The target is a restriction endonuclease domain-containing protein from Chloroflexota.

Target sequence: MVREIVDERQLSGAMSRPSAKVYEDAHLQAVRNIAEQLFPFPTPDYPHFRTFVNEPETEQKIYTNYGRELEPDIVVLQWPEKLPVMLAEVVTPDMLTDDNAENVWAIEARLEGVQFFLYVPAGHAAQAKRLLKKAKIKDVAVRTWRNITGLKTIDINPLR

Starting minibinder: MSLKEKLEAYEKALKEYALELGMSGEEAIEAIIREHLEENKDKEPDMRQLFAYIAFVFLIRIAKKLGIKVDKSKALERLEELIEEADQ

Co-folded model of the target and the binder:
Amino acid sequence: MVREIVDERQLSGAMSRPSAKVYEDAHLQAVRNIAEQLFPFPTPDYPHFRTFVNEPETEQKIYTNYGRELEPDIVVLQWPEKLPVMLAEVVTPDMLTDDNAENVWAIEARLEGVQFFLYVPAGHAAQAKRLLKKAKIKDVAVRTWRNITGLKTIDINPLR
Amino acid sequence: MSLKEKLEAYEKALKEYALELGMSGEEAIEAIIREHLEENKDKEPDMRQLFAYIAFVFLIRIAKKLGIKVDKSKALERLEELIEEADQ
């Protein structure tokens, strides 16, 4: 199904479909900002790390040890070995679902030797924690983001 | 310092704290990360956090290689508490 993407201002207060486009734009900008600000590899301290961003198009897939393909929003590899070091998923409110927690985040969080980060929208930390607990996901660094430049706002604790 | 040198330093410290001094894997990792955060205290908070998570990843890998048991969830919780303390 193809959706026409429209200006948020044109749709203020009227339609539910435009919410998907608004979320897609917000997601893309959040992923870019988080990657640039918080995962800016390579750095002088880690010249052998490289950050890849899988939005809007896939740049770097990763694989579980049993061959399942994953496309986290942000991937940090030890280069040139291409060994994952850190992964991040950036979620919009519509992505806070049991299906994503159970079928995506749980798998990413269980990757050995890798730190998984979940960036959730400001105000949704409690919802994210409930989803993570229900899916039995323990090894996640949970952070918040909001629609501002720099994304220097609130970290939240992982599940207690 | 090169990546190889960093990894060798982490392994040496982890052996000292966990195997020689008898700290739990979680305690040993915490001690090393505390030193790491102090060494990086002049960096921007986001970079200090980032480098602490990198050290954590490597310490978890090294602990596994050395047979040192670590409850990663507990260690991660402590790491995040240390990061919050360091950013004050």
């Amino acid at each position: 199904m193809v959706r026409e993407i429209v200006d948020e201002r044109q749709l203020s207060g009227a339609m539910s479909r435009p919410s998907a486009k608004v979320y897609e734009d917000a997601h893309l900008q959040a992923v870019r900002n988080i990657a640039e600000q918080l995962f800016p590899f390579p750095t002088p301290d880690y010249p052998h790390f490289r950050t890849f961003v899988n939005e809007p198009e896939t740049e770097q897939k990763i694989y579980t040890n049993y061959g399942r393909e994953l496309e986290p929003d942000i991937v940090v590899l030890q280069w040139p070995e291409k060994l994952p070091v850190m992964l991040a998923e950036v979620v919009t409110p519509d992505m806070l679902t049991d299906d994503n927690a159970e079928n995506v985040w749980a798998i990413e969080a269980r990757l050995e030797g890798v730190q998984f980060f979940l960036y959730v929208p400001a105000g949704h930390a409690a919802q994210a924690k409930r989803l993570l607990k229900k899916a039995k996901i323990k090894d996640v660094a949970v952070r918040t983001w909001r629609n501002i430049t720099g994304l220097k706002t609130i970290d939240i604790n992982p599940l207690r | 310092m090169s990546l190889k040198e960093k990894l060798e330093a982490y392994e040496k410290a982890l052996k000292e704290y966990a195997l020689e001094l008898g700290m739990s894997g979680e305690e040993a990792i915490e001690a090393i990360i505390r030193e790491h955060l102090e060494e990086n205290k002049d960096k921007e908070p986001d970079m200090r956090q980032l480098f602490a998570y990198i050290a954590f990843v490597f310490l978890i890998r090294i602990a596994k290689k050395l047979g040192i048991k670590v409850d990663k969830s507990k260690a991660l919780e402590r790491l995040e508490e240390l990061i919050e303390e360091a950013d004050q």

All structures and outcomes here are computed predictions, and none has been checked by experiment.

The first trial combines D46W and I54E in the binder's third helix, and ranks far lower than the starting design. I54 sits against a hydrophobic patch formed by the target's F41, Y46, F49 and M86. Glutamate keeps Y46 and F49 and finds a hydrogen bond to H48, but lets go of F41 and M86. The new tryptophan touches target P40 instead of L38, and several neighboring contacts rearrange. Putting a charge into that greasy patch is probably costly, though the two mutations cannot be separated.

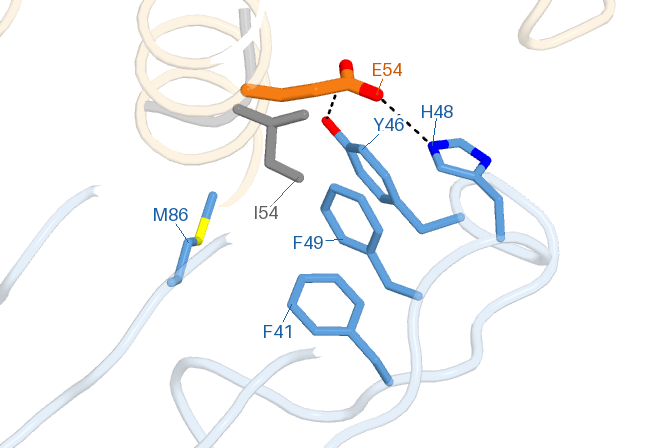
I54E beside target F41, Y46, H48, F49 and M86, with the old side chain in gray, the new one in orange and target residues in blue. Only one of the repeated predictions is pictured each time, with dashes for its possible hydrogen bonds; the text follows the consensus of the predictions, so the two can differ.

Next come K6A in helix 1 and F56E in helix 3, a pair computed to be strongly unfavorable. K6 hydrogen-bonds to the backbone of target D45 and lies against Y46, while F56 only grazes target Q115. The variant has no reliable binding pose. Alanine cannot replace the lysine's reach, and swapping a large hydrophobic residue for a charge may disturb the binder's own fold.

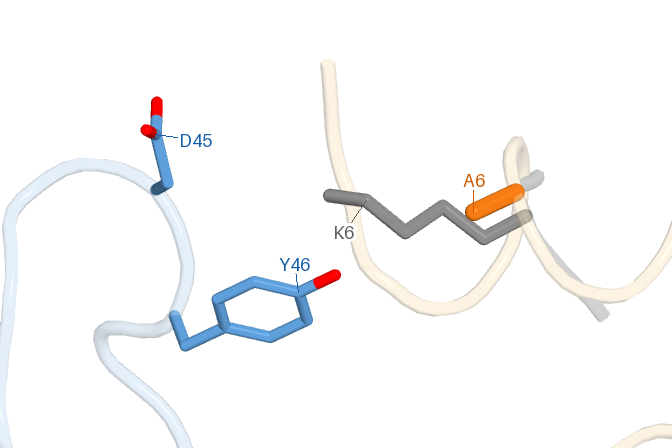
K6A with target D45 and Y46.

F51M, on its own in helix 3, ranks lower. Methionine rests on target D45 and Y46 just as phenylalanine does, but the binder's K6 loses its packing against Y46. A flat, rigid ring may organize this corner better than a flexible chain.

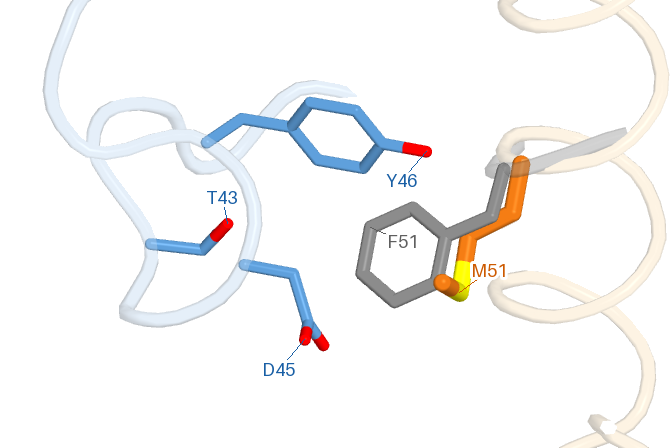
F51M with target T43, D45 and Y46.

With L3V in helix 1 and R61K in helix 3, the design ranks much lower. L3 leans on target Q78, which the shorter valine hardly reaches. R61 hydrogen-bonds to the backbone of both P84 and G113 on the target, whereas lysine holds only G113. Arginine's broad guanidinium group can bridge separate acceptors, so even this charge-preserving swap may account for part of the drop.

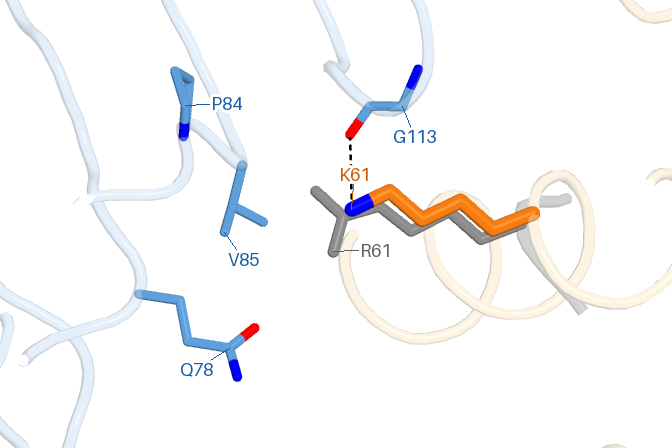
R61K with target Q78, P84, V85 and G113.

The trial of K43R, in a binder loop, and K72I, in helix 4, is computed to be very unfavorable. K43 only brushes target D45, but K72 donates a hydrogen bond to the backbone of target V114 and packs against D139. The variant cannot be placed with confidence. Isoleucine's side chain has no donor, which makes K72I the likelier cause.

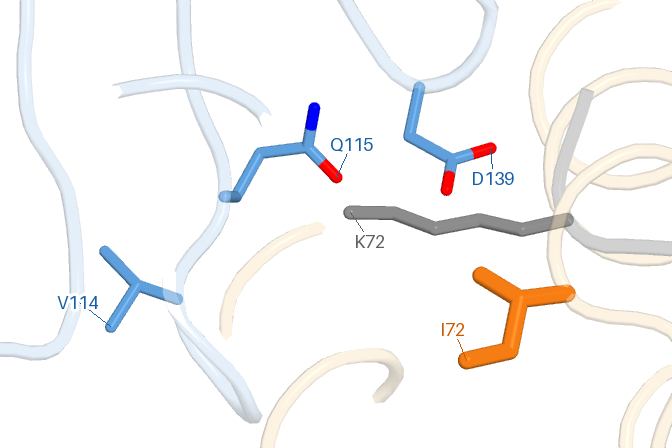
K72I with target V114, Q115 and D139.

Pairing F51L with E80R also ranks far lower. The first removes the ring that covers target D45 and Y46. The second reverses the charge of a helix 4 residue that forms a salt bridge with target R143. No dependable pose emerges, and repulsion between the two arginines, poorer packing at position 51, or both could be responsible.

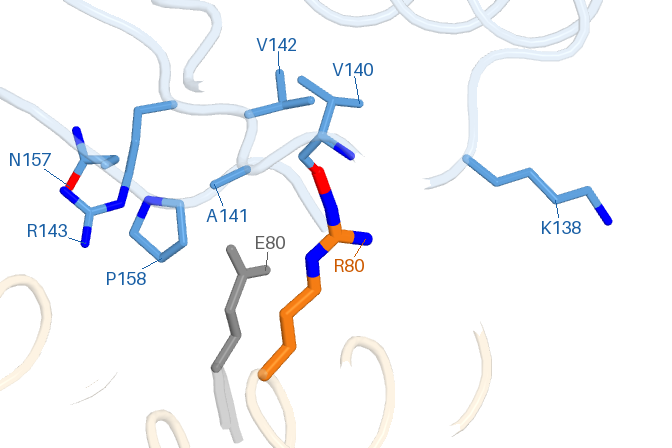
E80R with the target segment around R143, plus N157 and P158.

K72R alone ranks higher and becomes the current lead. Arginine keeps the lysine's hydrogen bond to the target's V114 backbone and its contact with D139, and adds a hydrogen bond to Q115. The binder's Y53 stops packing against Q115, but the extra polar link appears to outweigh that. This site seems to reward a long side chain with several donors.

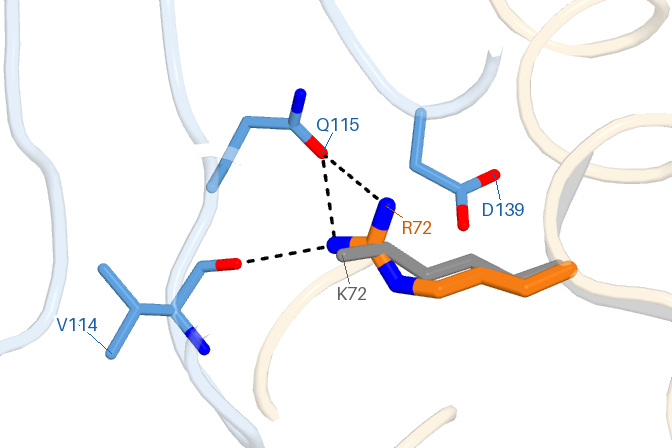
K72R with target V114, Q115 and D139.

Adding M47P and Y53F, both in helix 3, gives a design that ranks far below the current lead. M47 packs against target P40, while Y53 lies on target F117 and A141 and hydrogen-bonds to R143. The model finds no convincing pose for the variant. Proline shortens the side chain and constrains the backbone near the start of the helix, and phenylalanine lacks the hydroxyl for the R143 bond, so either could matter.

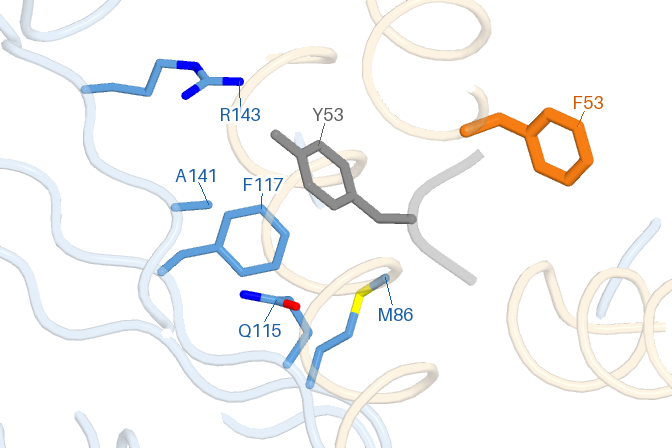
Y53F, overlaid on the earlier design's pose, with target M86, Q115, F117, A141 and R143.

Y53F together with F51Y is computed to be favorable, and both mutations join K72R in the current lead. Y51 keeps a ring on target D45 and Y46 while adding hydrogen bonds to T43 and D45. F53 gives up the bond to target R143 but packs against Q115 as well as F117 and A141, and the binder's Q49 now hydrogen-bonds to R143. In effect, a hydroxyl moves to a site with two polar partners while a neighbor covers the vacancy. Neither mutation can claim the gain alone, but the result points to M47P as the likelier problem in the previous trial.

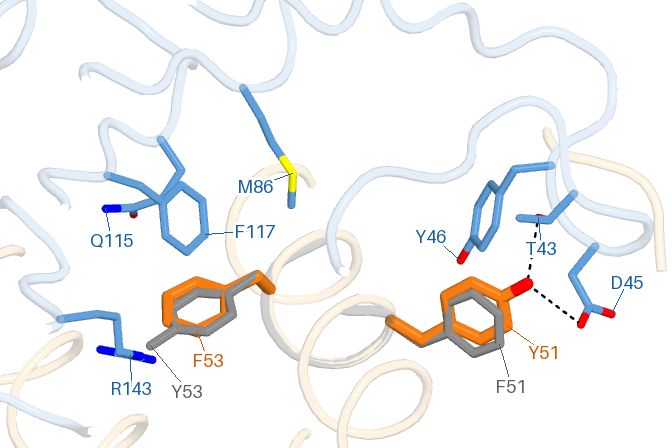
F51Y and Y53F with target T43, D45, Y46, M86, Q115, F117 and R143.

K43H plus R72N ranks much lower than this design. In the current lead, K43 forms a salt bridge with target D45, which histidine only skims. Asparagine at 72 loses both hydrogen bonds, to target V114 and Q115, and scarcely reaches D139. The pose also shifts, taking binder F58 and R61 off target Q78 and breaking the salt bridge between binder E84 and target R160. This suggests that position 72 needs length as well as polarity, although K43H may contribute.

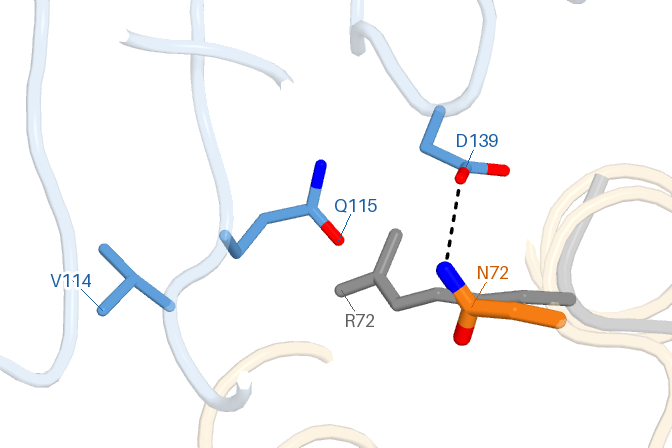
R72N with target V114, Q115 and D139.

The single mutation L7K, in helix 1, is computed to be highly unfavorable. L7 has no stable contact with the target, yet the variant lacks a trustworthy pose, so interface contacts do not explain the result. The leucine may help hold the binder's helices together, a job that suits a charged residue poorly.

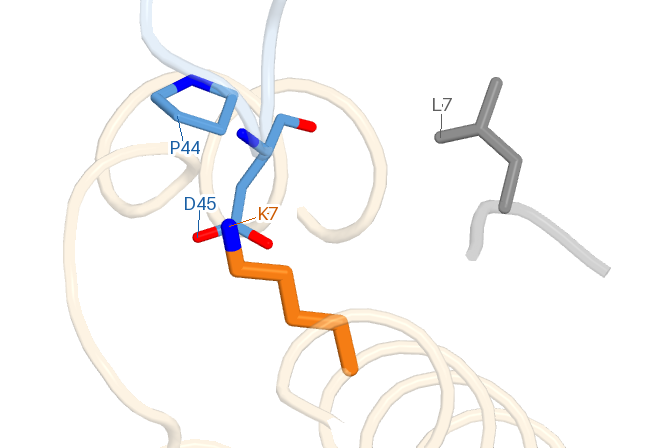
L7K, overlaid on the earlier design's pose, with target P44 and D45.

H36D in helix 2 leaves the ranking essentially unchanged and is not kept. Neither histidine nor aspartate makes a lasting contact with the target, and the position evidently tolerates a negative charge.

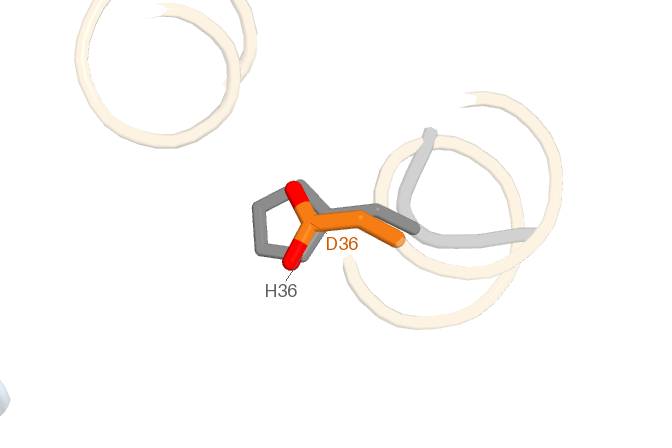
H36D, with no target residue near enough to be drawn.

The combination of L3I and I54V ranks about level with the current lead, which stays in place. Either residue at position 3 only lightly touches target F49 and Q78. V54 retains target Y46, F49 and M86 but no longer reaches F41. Elsewhere, binder V57 gains a contact with target V85, and K6 loses its hydrogen bond to the D45 backbone. The patch seems to accept a slightly smaller residue that is still hydrophobic.

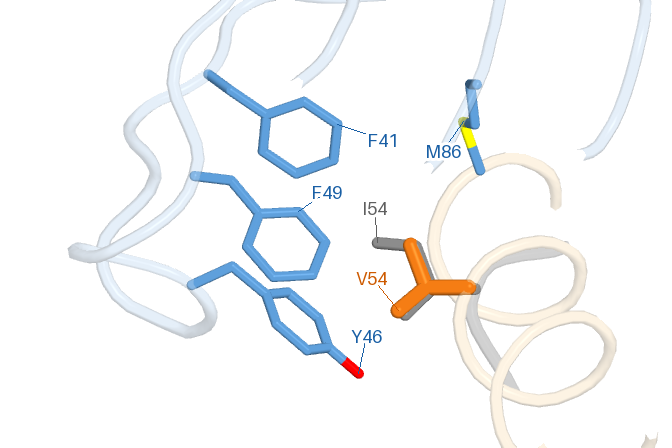
I54V with target F41, Y46, F49 and M86.

When R61I is combined with E84Q in helix 4, the design ranks far lower. In the current lead, R61 hydrogen-bonds to target Q78 and to the backbone of P84 and G113. Isoleucine keeps only the packing against G113. Neutral Q84 loses the salt bridge to target R160, and binder F58 comes off Q78. With polar links removed at two sites, the cost cannot be pinned on one.

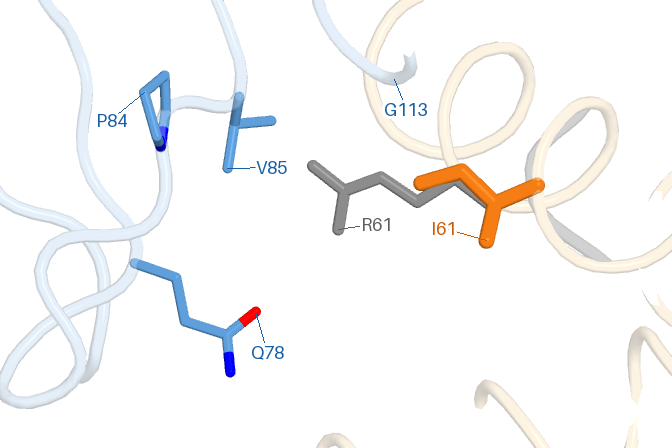
R61I with target Q78, P84, V85 and G113.

Another pair, L50D and R61V in helix 3, is computed to be strongly unfavorable. L50 nestles among target F39, F41 and M86, where an aspartate would probably have to shed water without finding a compensating partner. Valine can make none of R61's side-chain hydrogen bonds. The variant has no well-defined pose, so both explanations remain inferences.

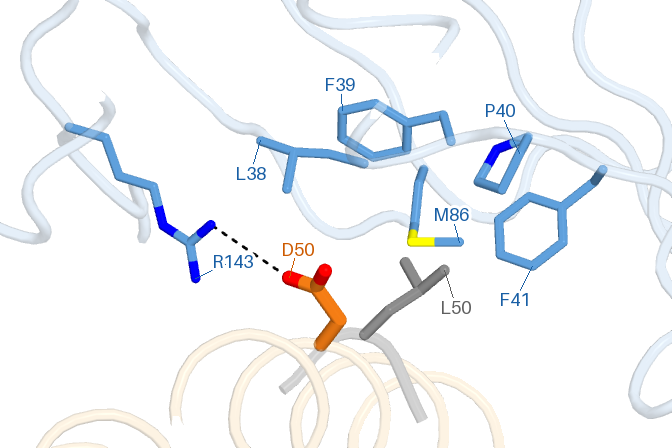
L50D with target L38, F39, P40, F41, M86 and R143.

K43Y is computed to be roughly neutral and is not carried forward. A hydrogen bond from tyrosine to target D45 replaces the lysine's salt bridge, so a positive charge does not appear essential at this loop position.

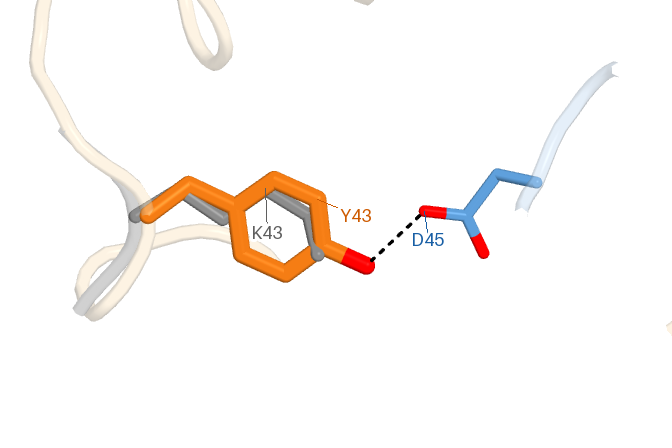
K43Y with target D45.

Introducing L3F and L50F makes the design rank much lower. F3 now packs against target Y46, H48 and F49. F50 keeps target F39 and M86 and adds L38 and F117, but loses F41. Binder S73 gains a hydrogen bond to target D139, while K6 loses its bond to the D45 backbone and R72 its packing on D139. The added packing does not pay off, perhaps because the larger rings nudge the binder out of its best fit.

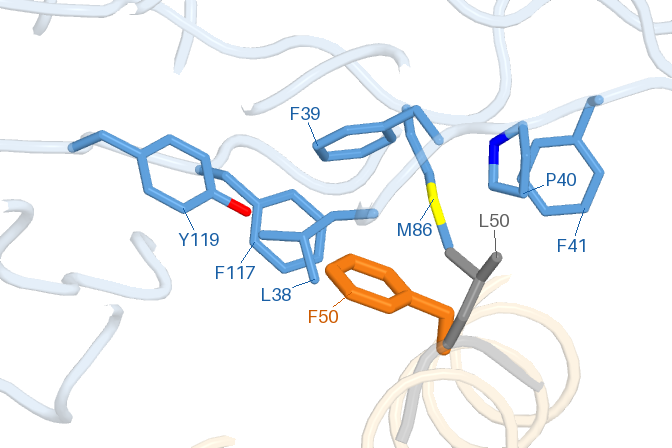
L50F with target L38, F39, P40, F41, M86, F117 and Y119.

D46M with E84Y ranks about the same as the current lead and does not replace it. Methionine touches target L38 as aspartate does, and tyrosine packs against target R160 in place of the salt bridge. That bridge therefore looks replaceable, which hints that R61I is the more damaging half of its earlier pairing with E84Q.

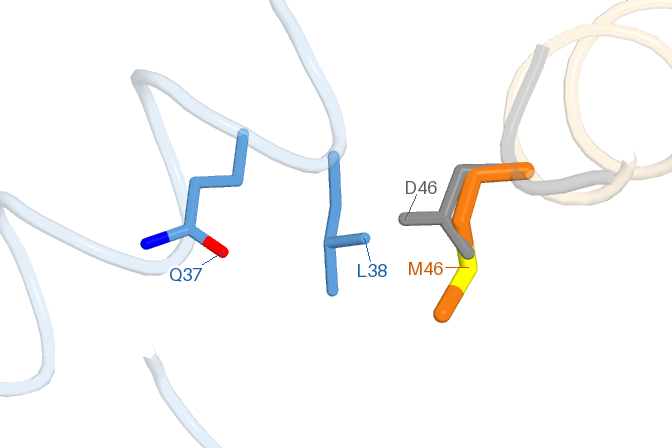
D46M with target Q37 and L38.

The best design overall carries F51Y, Y53F and K72R. It ranks far higher than the starting design, and its interface is predicted with confidence.

Final sequence: MSLKEKLEAYEKALKEYALELGMSGEEAIEAIIREHLEENKDKEPDMRQLYAFIAFVFLIRIAKKLGIKVDRSKALERLEELIEEADQ

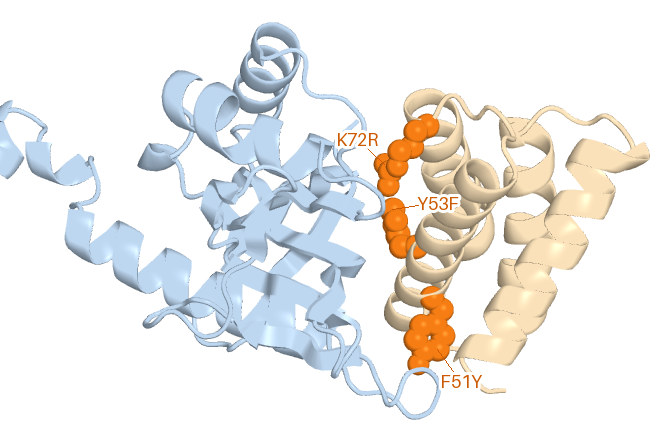
The whole final complex, with the target in pale blue, the binder in pale orange and side chains that differ from the start as orange spheres.

For this target, the predictions favor a hydrophobic center on binder helix 3. Medium aliphatic residues at 50 and 54 cover the target's F39, F41, Y46, F49 and M86, supported by M47, V57 and F58. Aromatic rings suit 51 and 53, with the best pairing tried being tyrosine toward target T43 and D45 and phenylalanine on Q115, F117 and A141.

Around that center, they favor long hydrogen-bond donors: binder R61 for target Q78 and the P84 and G113 backbone, and binder R72 for V114 and Q115. The best design also keeps K6 against target D45 and Y46, and pairs K64 with target E112 and E80 with target R143. Binder positions 36, 43, 46 and 84 show some freedom.

The clearest changes to avoid are lysine at 7 and methionine at 51. On the less direct evidence of paired mutations, the predictions also disfavor acids at 50 or 54, shorter side chains at 61 or 72, proline at 47, a positive charge at 80, and bulky rings at both 3 and 50.